Reading substitutions in a nanobody against RNA 2',3'-cyclic phosphodiesterase

The target is RNA 2',3'-cyclic phosphodiesterase from Wenzhouxiangella, possibly a single domain of it: MAPAESTGTRRLFFALWPDAPLREELLRRRALLKPSGWRAVPAHNLHLTLLFLGNQPSSALGDIDALGGQLGLERSRLRLDRFGWFPGARVLWLGGSAPDPIQAWVDALSSGMDSLGLSVERRPFKPHVTLFRRVLEAPDLPEPEPLDWSVRGLSLIESLPSRPYQVLRTWSVN
The binder is a nanobody, and its starting design serves as the first reference: QVQLVESGGGLVQAGGSLRLSCAASGSISDDNFVGWYRQAPGKQRELVAAILPGGRTNYADSVKGRFTLSRDNAKNTVYLQMNSLKPEDTAVYYCNVIPGRLYWGQGTQVTVSS

Predicted complex (target, then binder):
């Protein structure tokens, strides 16, 4: 009665998910870059991760969904005003600083996962939208026109092998 | 926005008991996540015990069988009954409610002498 962990797990994360106009604005900023062998993130996968959950038991999905629904959401503005590069992950991104309300959501989600007895990797929250992968060498990065993201909620997302991310649930302000 | 006030800490001999209270300024219901956390000097804050929506409880292994959560919704108060206390239980204890307070407060000090 103990099937392999991989058959009973789902790879999940909480994220800010752009609507179509915001996605177009993200693509407009990405167009300033001159790729050199980089792999563009498909437009439909552009997002800003709040908390990566990793592989979680399928049986926990209901509890994780309830946690997302219990956040005290409020409208917030997230400013993405710089390109950056994470050399370890080999990703080029558009990012910015965490506004207090968004940081508070991340903290509440992390605490809620603790309360559920579910493990998550702890790391500082650094808001960013990955634009390209396989960026092996330090890129030349122009300064983008700042992009203001009118944040109205968050989503629970599933990562599936070789498939677009699946939005499982979205919670919106009011 | 819910304000939370922890109380009930103090100095106690090993093997003794304390009851911590977490009083909320607003409504606490069966739909809230409620948790107790603790932080010893030089250590990271850790979950001690939680009440999930619907009333299911979760306890850290180090406190199972010794600590008991309860809730009095009429008083908007959550309690942590701590029995068979050990010196390693010495810490500042904090409560948190989701949705509600998003930041940690002052907590209440528990000191267990050997």
């Amino acid at each position: 009665m103990a099937p392999a962990e991989s058959t009973g797990t789902r790879r999940l994360f909480f994220a800010l998910w752009p609507d179509a106009p915001l996605r177009e604005e993200l693509l407009r900023r990405r167009a300033l870059l001159k790729p050199s062998g980089w792999r563009a993130v498909p437009a439909h996968n552009l997002h800003l991760t709040l908390l990566f959950l990793g592989n979680q038991p399928s049986s926990a999905l209901g509890d994780i969904d309830a946690l997302g629904g219990q956040l005290g959401l409020e409208r917030s503005r997230l400013r993405l005003d710089r390109f950056g590069w994470f050399p370890g992950a080999r990703v080029l991104w558009l990012g910015g600083s965490a506004p207090d309300p968004i940081q508070a959501w991340v903290d509440a989600l992390s605490s809620g996962m603790d309360s559920l007895g579910l493990s998550v990797e702890r790391r500082p929250f650094k808001p960013h939208v990955t634009l390209f992968r396989r960026v092996l060498e330090a890129p030349d990065l122009p300064e983008p026109e700042p992009l203001d993201w009118s944040v109205r909620g968050l989503s629970l997302i599933e990562s599936l092998p070789s498939r677009p991310y699946q939005v499982l649930r979205t919670w919106s302000v009011n | 926005q819910v304000q939370l006030v922890e109380s009930g800490g103090g100095l106690v001999q090993a093997g003794g008991s304390l009851r911590l209270s977490c009083a909320a300024s607003g409504s606490i219901s069966d739909d809230n996540f409620v948790g107790w956390y603790r932080q010893a000097p030089g250590k990271q804050r850790e979950l001690v015990a939680a009440i999930l929506p619907g009333g299911r409880t979760n306890y850290a292994d180090s406190v199972k069988g010794r600590f008991t959560l309860s809730r009095d919704n009429a008083k908007n108060t959550v309690y942590l009954q701590m029995n068979s206390l050990k010196p390693e239980d010495t810490a500042v204890y904090y409560c948190n409610v989701i949705p509600g307070r998003l930041y940690w407060g002052q907590g209440t000090q528990v000191t267990v002498s050997s």
Every verdict on binding below comes from a computed estimate of the interface, and the structures are modelled too, so nothing here has been measured. Residues are numbered sequentially along each chain, not by an antibody scheme.

Is the nanobody with arginine 56 to lysine predicted to bind the target better, worse, or the same as the reference? Worse. Arg56 sits in the second binding loop (CDR2), where it forms a salt bridge with the target's Asp63. Lysine is also positively charged, yet the model can't place this variant confidently. Perhaps charge alone is not enough, and arginine's broader, flat charged group suits the aspartate better. The reference keeps Arg56.

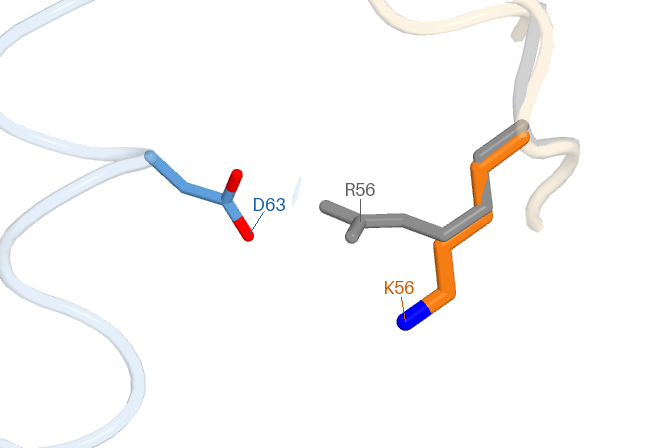
Arginine 56 to lysine, laid onto the earlier design's pose near target Asp63, with the old side chain gray, the new one orange and the target's residues blue. Dashes in these pictures mark polar contacts in a single prediction; the text follows the consensus of the predictions, so the two can differ.

Which direction does predicted binding move with phenylalanine 33 to methionine and alanine 50 to glycine together? Downward. In the reference, Phe33 of the first binding loop (CDR1) lies against the target's Leu67, Gln70 and Leu116, while Ala50, at the start of CDR2, touches Ser115. No reliable bound arrangement emerges for the pair. Methionine lacks an aromatic ring and glycine has no side chain, so either change may cost contact; this trial can't separate them. Neither is carried forward.

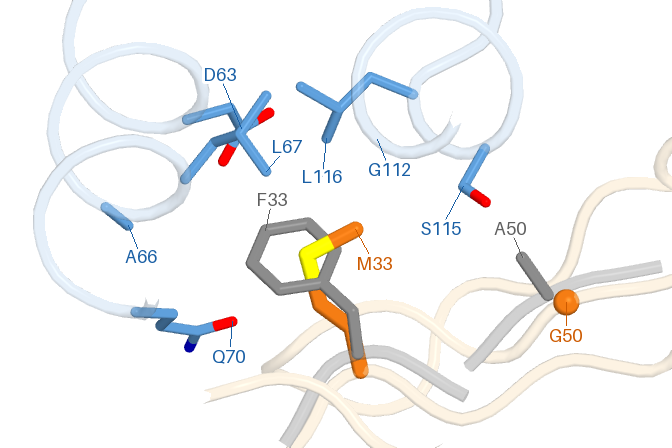
Phenylalanine 33 to methionine and alanine 50 to glycine, shown with target residues including Leu67, Gln70, Ser115 and Leu116.

Describe the predicted consequence of aspartate 31 to glutamine with alanine 50 to asparagine. Decline. Asp31, in CDR1, uses its backbone to hydrogen-bond with the target's Gln70, a bond that doesn't depend directly on its side chain. Ala50 makes a small nonpolar contact with Ser115. The modelled pose of the double variant is uncertain. Asparagine is larger and more polar than alanine, which may suit that spot poorly, but the blame can't be assigned. The reference is unchanged.

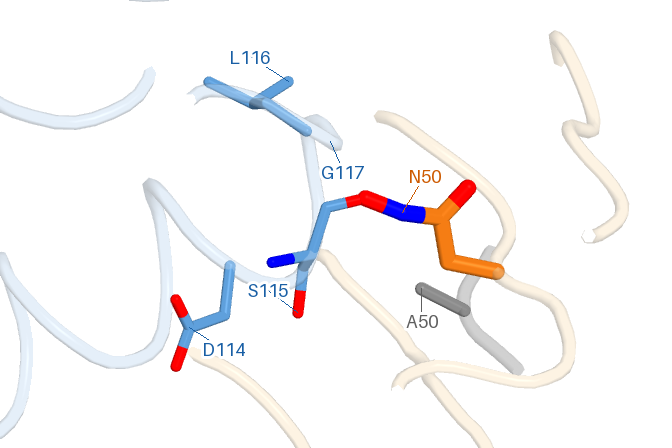
Alanine 50 to asparagine, from the trial that also changes residue 31, near target Asp114, Ser115, Leu116 and Gly117.

How would you characterise the predicted impact of arginine 56 to asparagine on the bound state? The bound state is destabilised. Asparagine is shorter than arginine and carries no charge, so it can't form the salt bridge that Arg56 makes with the target's Asp63. Losing that pairing is a likely reason for the setback, although the variant's own contacts can't be read with confidence. Arg56 stays.

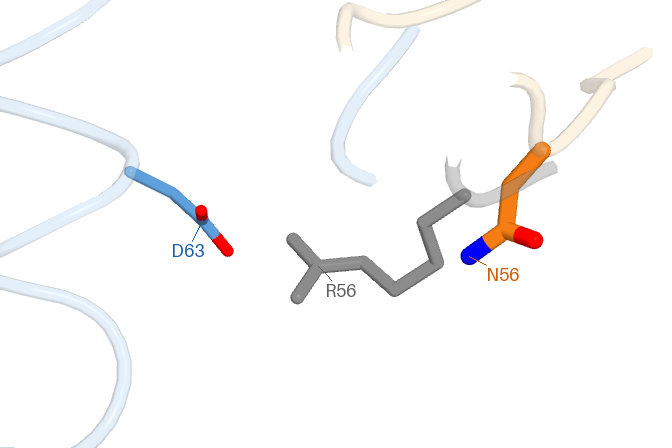
Arginine 56 to asparagine beside target Asp63.

Now take aspartate 31 to tyrosine together with isoleucine 98 to phenylalanine: is the predicted binding better, worse, or the same? Worse. Both original residues meet the target's Gln70, Asp31 through its backbone and Ile98, in the third binding loop (CDR3), through its side chain. The substitutions bring two bulky aromatic rings to that shared neighbour. Crowding is a possible explanation, but the model gives no dependable pose to confirm it, and the two effects remain tangled. The reference keeps both original residues.

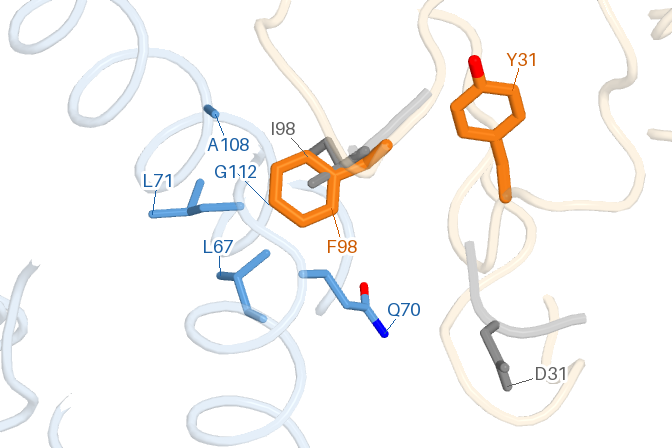
Aspartate 31 to tyrosine and isoleucine 98 to phenylalanine, with target Leu67, Gln70, Leu71, Ala108 and Gly112.

Which way is binding expected to go with asparagine 32 to methionine and phenylalanine 33 to serine? Downward. Asn32 has only a marginal contact with the target's Gln70, whereas its CDR1 neighbour Phe33 covers Leu67, Gln70 and Leu116. Serine is small and polar, so it would probably leave much of that nonpolar surface uncovered. Still, the methionine came along too, and the bound arrangement is unclear. Neither substitution is kept.

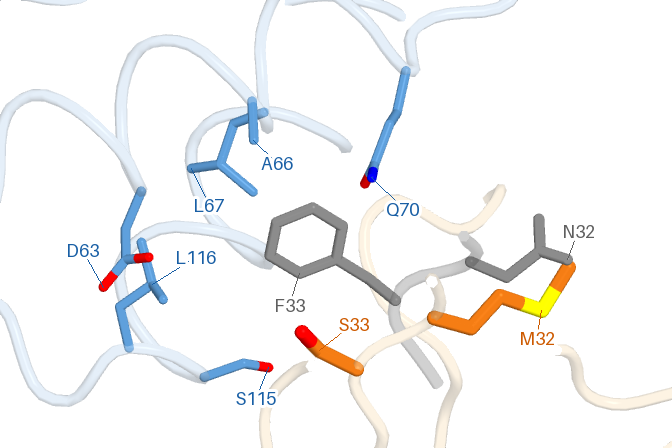
Asparagine 32 to methionine and phenylalanine 33 to serine, with target residues including Leu67, Gln70 and Leu116.

What is the predicted effect of arginine 56 to glycine? Decline. Glycine has no side chain at all, so nothing remains at this CDR2 position to pair with the target's Asp63. The loss of the salt bridge is again the natural inference, and again the model settles on no firm pose. Lysine, asparagine and glycine have now all been tried here, and the reference still carries Arg56.

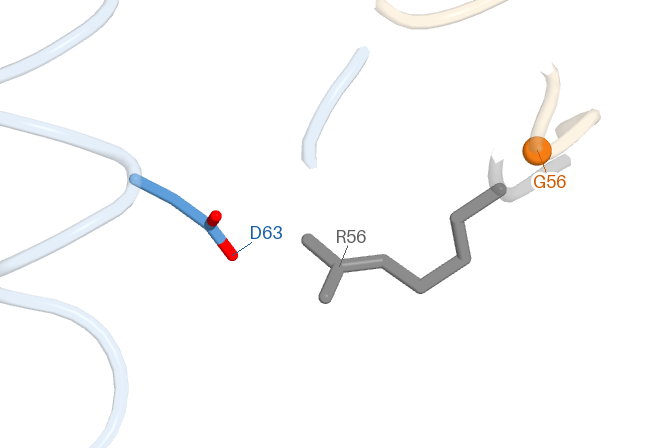
Arginine 56 to glycine beside target Asp63.

What is the modelled impact on the bound state of aspartate 31 to glutamine with phenylalanine 33 to aspartate? The bound state is destabilised. The second substitution puts a negative charge where Phe33 had rested on the target's Leu67, Gln70 and Leu116. A charged group is usually a poor partner for leucines, which may explain the decline, but glutamine 31 could contribute as well. With no trustworthy pose, the question stays open and the reference stays put.

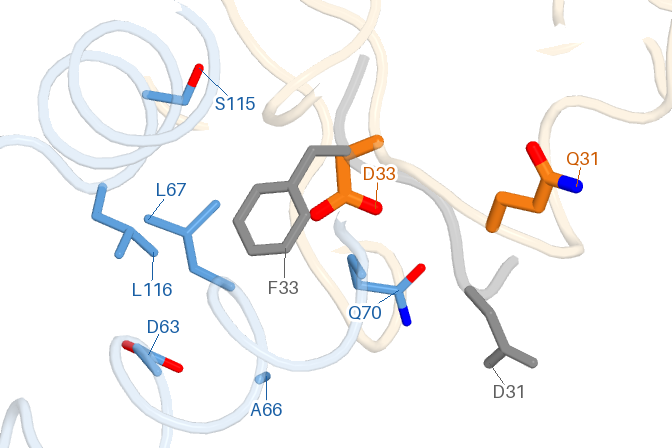
Aspartate 31 to glutamine and phenylalanine 33 to aspartate, laid onto the earlier design's pose with target residues including Leu67, Gln70 and Leu116.

Can you say whether asparagine 58 to glutamate is predicted to be better, worse, or the same? Worse. The side chain of Asn58, in CDR2, hydrogen-bonds to the backbone of the target's Ser115. Glutamate is longer and negatively charged, and either property could disturb so specific a contact. The model doesn't show confidently what replaces it. Asn58 is retained.

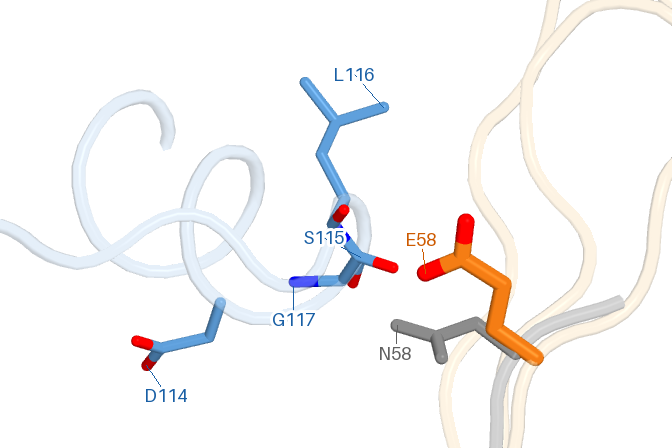
Asparagine 58 to glutamate, laid onto the earlier design's pose near target Asp114, Ser115, Leu116 and Gly117.

Which direction does predicted binding take with alanine 50 to glycine on its own? Downward. This trial isolates a substitution seen earlier in a pair, and shows that it is unfavorable by itself. Only a methyl group is removed, but that group is what touches the target's Ser115, so its loss may matter. The new pose is not well determined, and Ala50 remains in the reference.

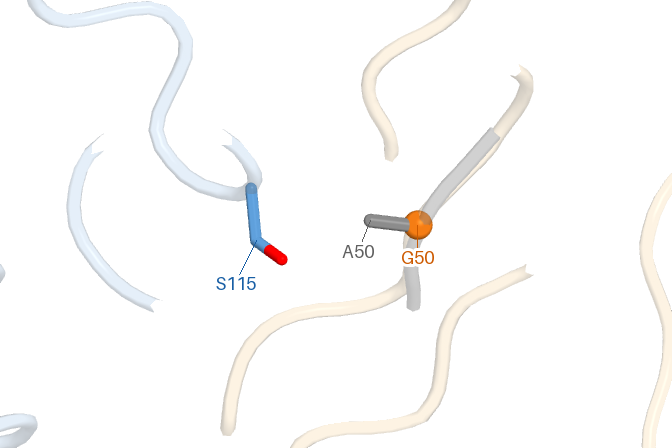
Alanine 50 to glycine, laid onto the earlier design's pose beside target Ser115.

Sum up the predicted consequence of leucine 52 to isoleucine. Improvement. Both side chains, in CDR2, lie against the target's Ser115 and Leu116, so the local contact is kept. Elsewhere, Ile98 gains a contact with Ala108, while Tyr37 loses a hydrogen bond to Ser115 and Gln44 loses one to Arg122. Isoleucine is as nonpolar as leucine but differently branched, which may suit the site, though these mixed changes don't fully explain the gain. Isoleucine 52 joins the reference.

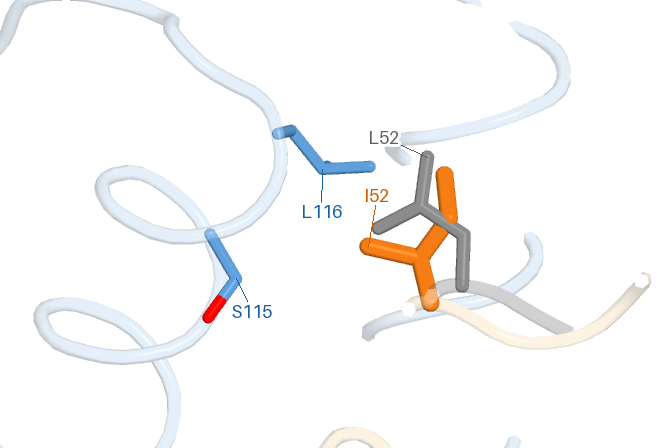
Leucine 52 to isoleucine against target Ser115 and Leu116.

How does alanine 50 to leucine affect the bound state in the prediction? The bound state is strongly destabilised. Ala50 still touches the target's Ser115 in the updated reference. Leucine is nonpolar too, but much larger, so the likeliest problem is a lack of room. The model offers no secure pose for it. Alongside the glycine result, this suggests that alanine's modest size fits here. Ala50 stays.

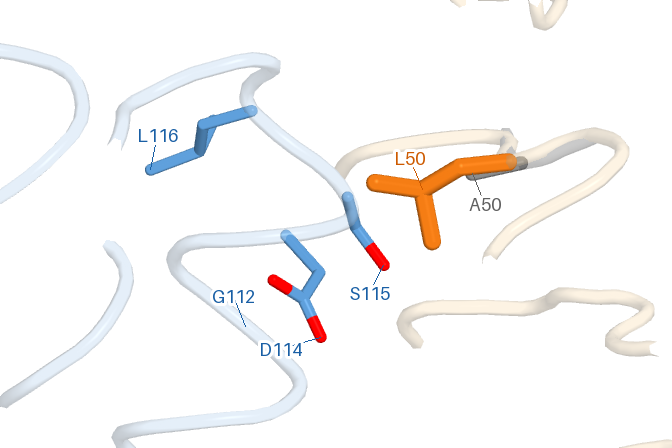
Alanine 50 to leucine, laid onto the earlier design's pose with target Gly112, Asp114, Ser115 and Leu116.

Is leucine 102 to glutamine predicted to be better, worse, or the same? About the same. Leu102 belongs to CDR3 and, in the current reference, rests on the target's Ala104. Glutamine keeps that contact. Its side chain is polar only at the end, so the rest may serve much as leucine does against a small alanine. With no clear gain, the reference keeps Leu102.

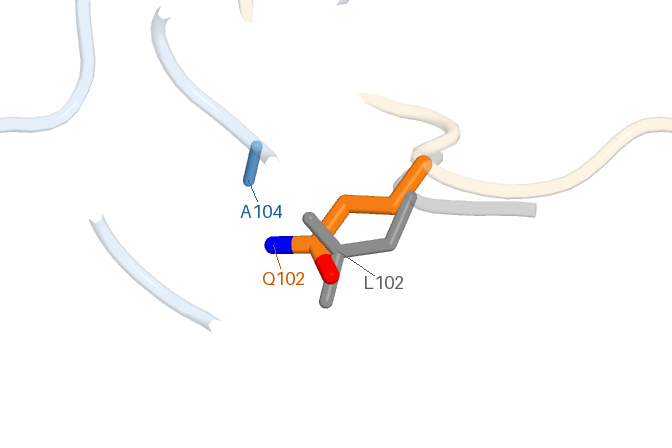
Leucine 102 to glutamine against target Ala104.

Where does predicted binding go with phenylalanine 33 to asparagine? Nowhere much; it stays about flat. Asparagine gives up the contacts with the target's Leu67, Gln70 and Leu116 but gains a hydrogen bond to Ser115. Meanwhile, Tyr37 comes to rest on Asp114 and Pro53 on Gln70. These new contacts may roughly offset the lost nonpolar ones. Phenylalanine therefore looks helpful here but not indispensable, and Phe33 is retained.

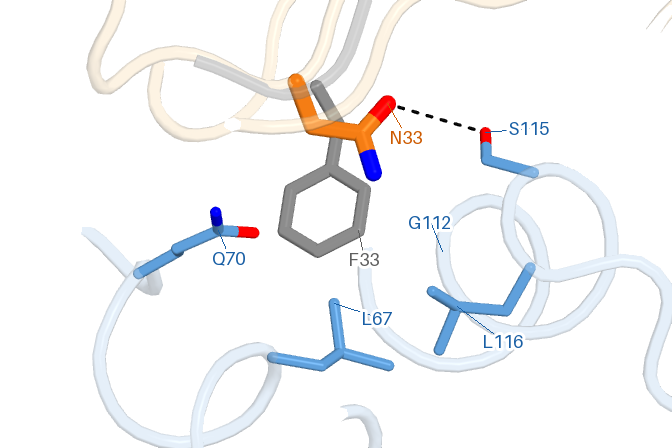
Phenylalanine 33 to asparagine near target Leu67, Gln70, Gly112, Ser115 and Leu116.

One word, please, for the predicted consequence of aspartate 31 to isoleucine. Improvement. This is surprising on contacts alone: the backbone hydrogen bond to the target's Gln70 disappears, and isoleucine grazes that residue only lightly. The substitution swaps a negative charge for a nonpolar side chain, but the contacts don't show why that should help. Isoleucine 31 joins isoleucine 52 in the reference.

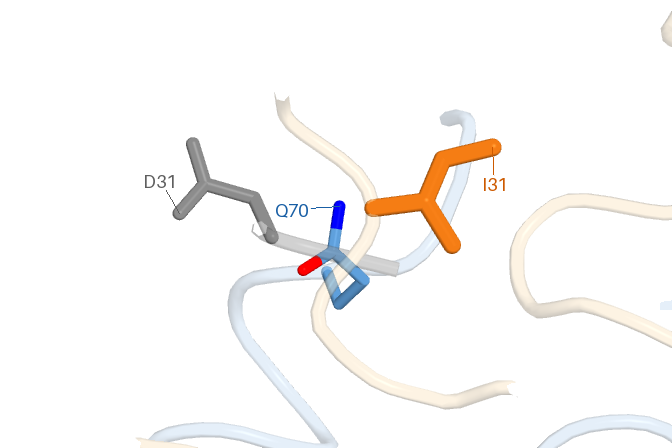
Aspartate 31 to isoleucine near target Gln70.

How would you describe the impact of asparagine 58 to glutamine on the modelled bound state? The bound state is strongly destabilised. Glutamine has the same amide group as asparagine on a side chain one carbon longer. Since the chemistry is otherwise alike, the extra length is the likely reason that the hydrogen bond to the backbone of the target's Ser115 is not confidently recovered. The reference keeps Asn58.

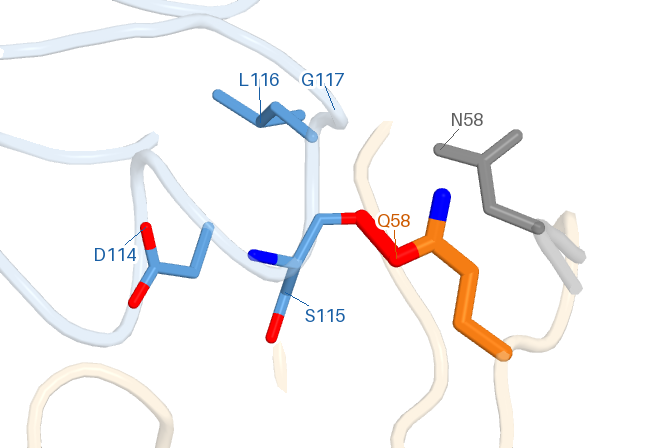
Asparagine 58 to glutamine near target Asp114, Ser115, Leu116 and Gly117.

With aspartate 30 to glycine and proline 99 to lysine together, is predicted binding better, worse, or the same? Better, by a large margin. Asp30 had only brushed the target's Gln70, and glycine makes no steady contact. Pro99 had rested on Gly72, while lysine 99 merely skims Gln70. The gains lie elsewhere: Phe33 reaches Gly112, Tyr37 hydrogen-bonds to Asp114, and Arg101 meets Ala104. The pair also makes the binder more positive, which may favor a site containing Asp63, Asp107 and Asp114. The two effects can't be separated, and both substitutions enter the reference.

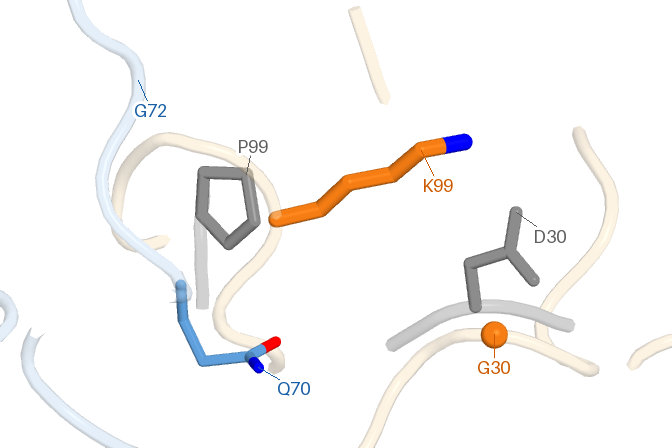
Aspartate 30 to glycine and proline 99 to lysine near target Gln70 and Gly72.

That reference is the best design overall, predicted to bind far better than the start. It carries glycine 30, isoleucine 31, isoleucine 52 and lysine 99: QVQLVESGGGLVQAGGSLRLSCAASGSISGINFVGWYRQAPGKQRELVAAIIPGGRTNYADSVKGRFTLSRDNAKNTVYLQMNSLKPEDTAVYYCNVIKGRLYWGQGTQVTVSS

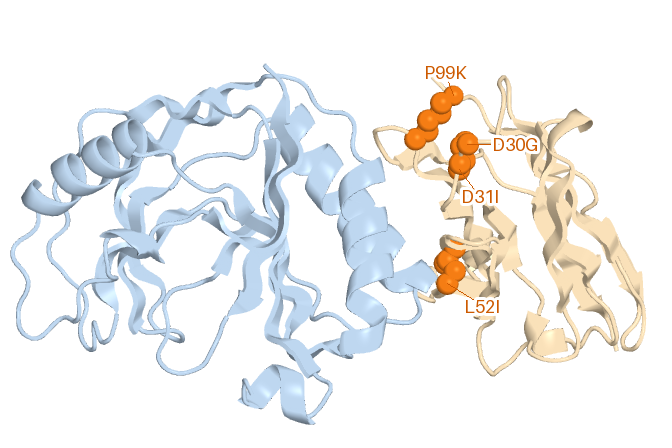
The whole final complex, with the target pale blue, the binder pale orange and the side chains that differ from the start shown as orange spheres.

What, then, do the predictions favor in a binder for this target? In CDR2, they favor arginine at 56 to pair with Asp63, since lysine, asparagine and glycine all fare worse. They favor asparagine at 58, whose side chain bonds to the backbone of Ser115 and Leu116 in the final model; the longer glutamate and glutamine both lose ground. Position 50 wants something small but not absent: glycine is worse and leucine far worse, while asparagine was tested only in a pair. Isoleucine at 52 suits Ser115 and Leu116.

In CDR1, a large nonpolar residue at 33 covers Leu67, Gln70, Gly112 and Leu116. Asparagine does about as well in the one clean test, so the preference is mild, and the methionine, serine and aspartate results are clouded by partner substitutions. Isoleucine is favored at 31; glutamine and tyrosine there appeared only in losing pairs. In the framework, Tyr37 bonds to Ser111 and Asp114, and Leu47 rests on Asp114.

In CDR3, Ile98 meets Ala108, and Leu102 lies on Asp107, Ala108 and Ser111, though glutamine was tolerated at 102. Glycine 30 and lysine 99 are favored as a pair, with their separate shares unknown. The broad advice is to keep the arginine facing Asp63, respect the tight size limits at 50 and 58, and avoid assuming that a similar side chain will behave the same way.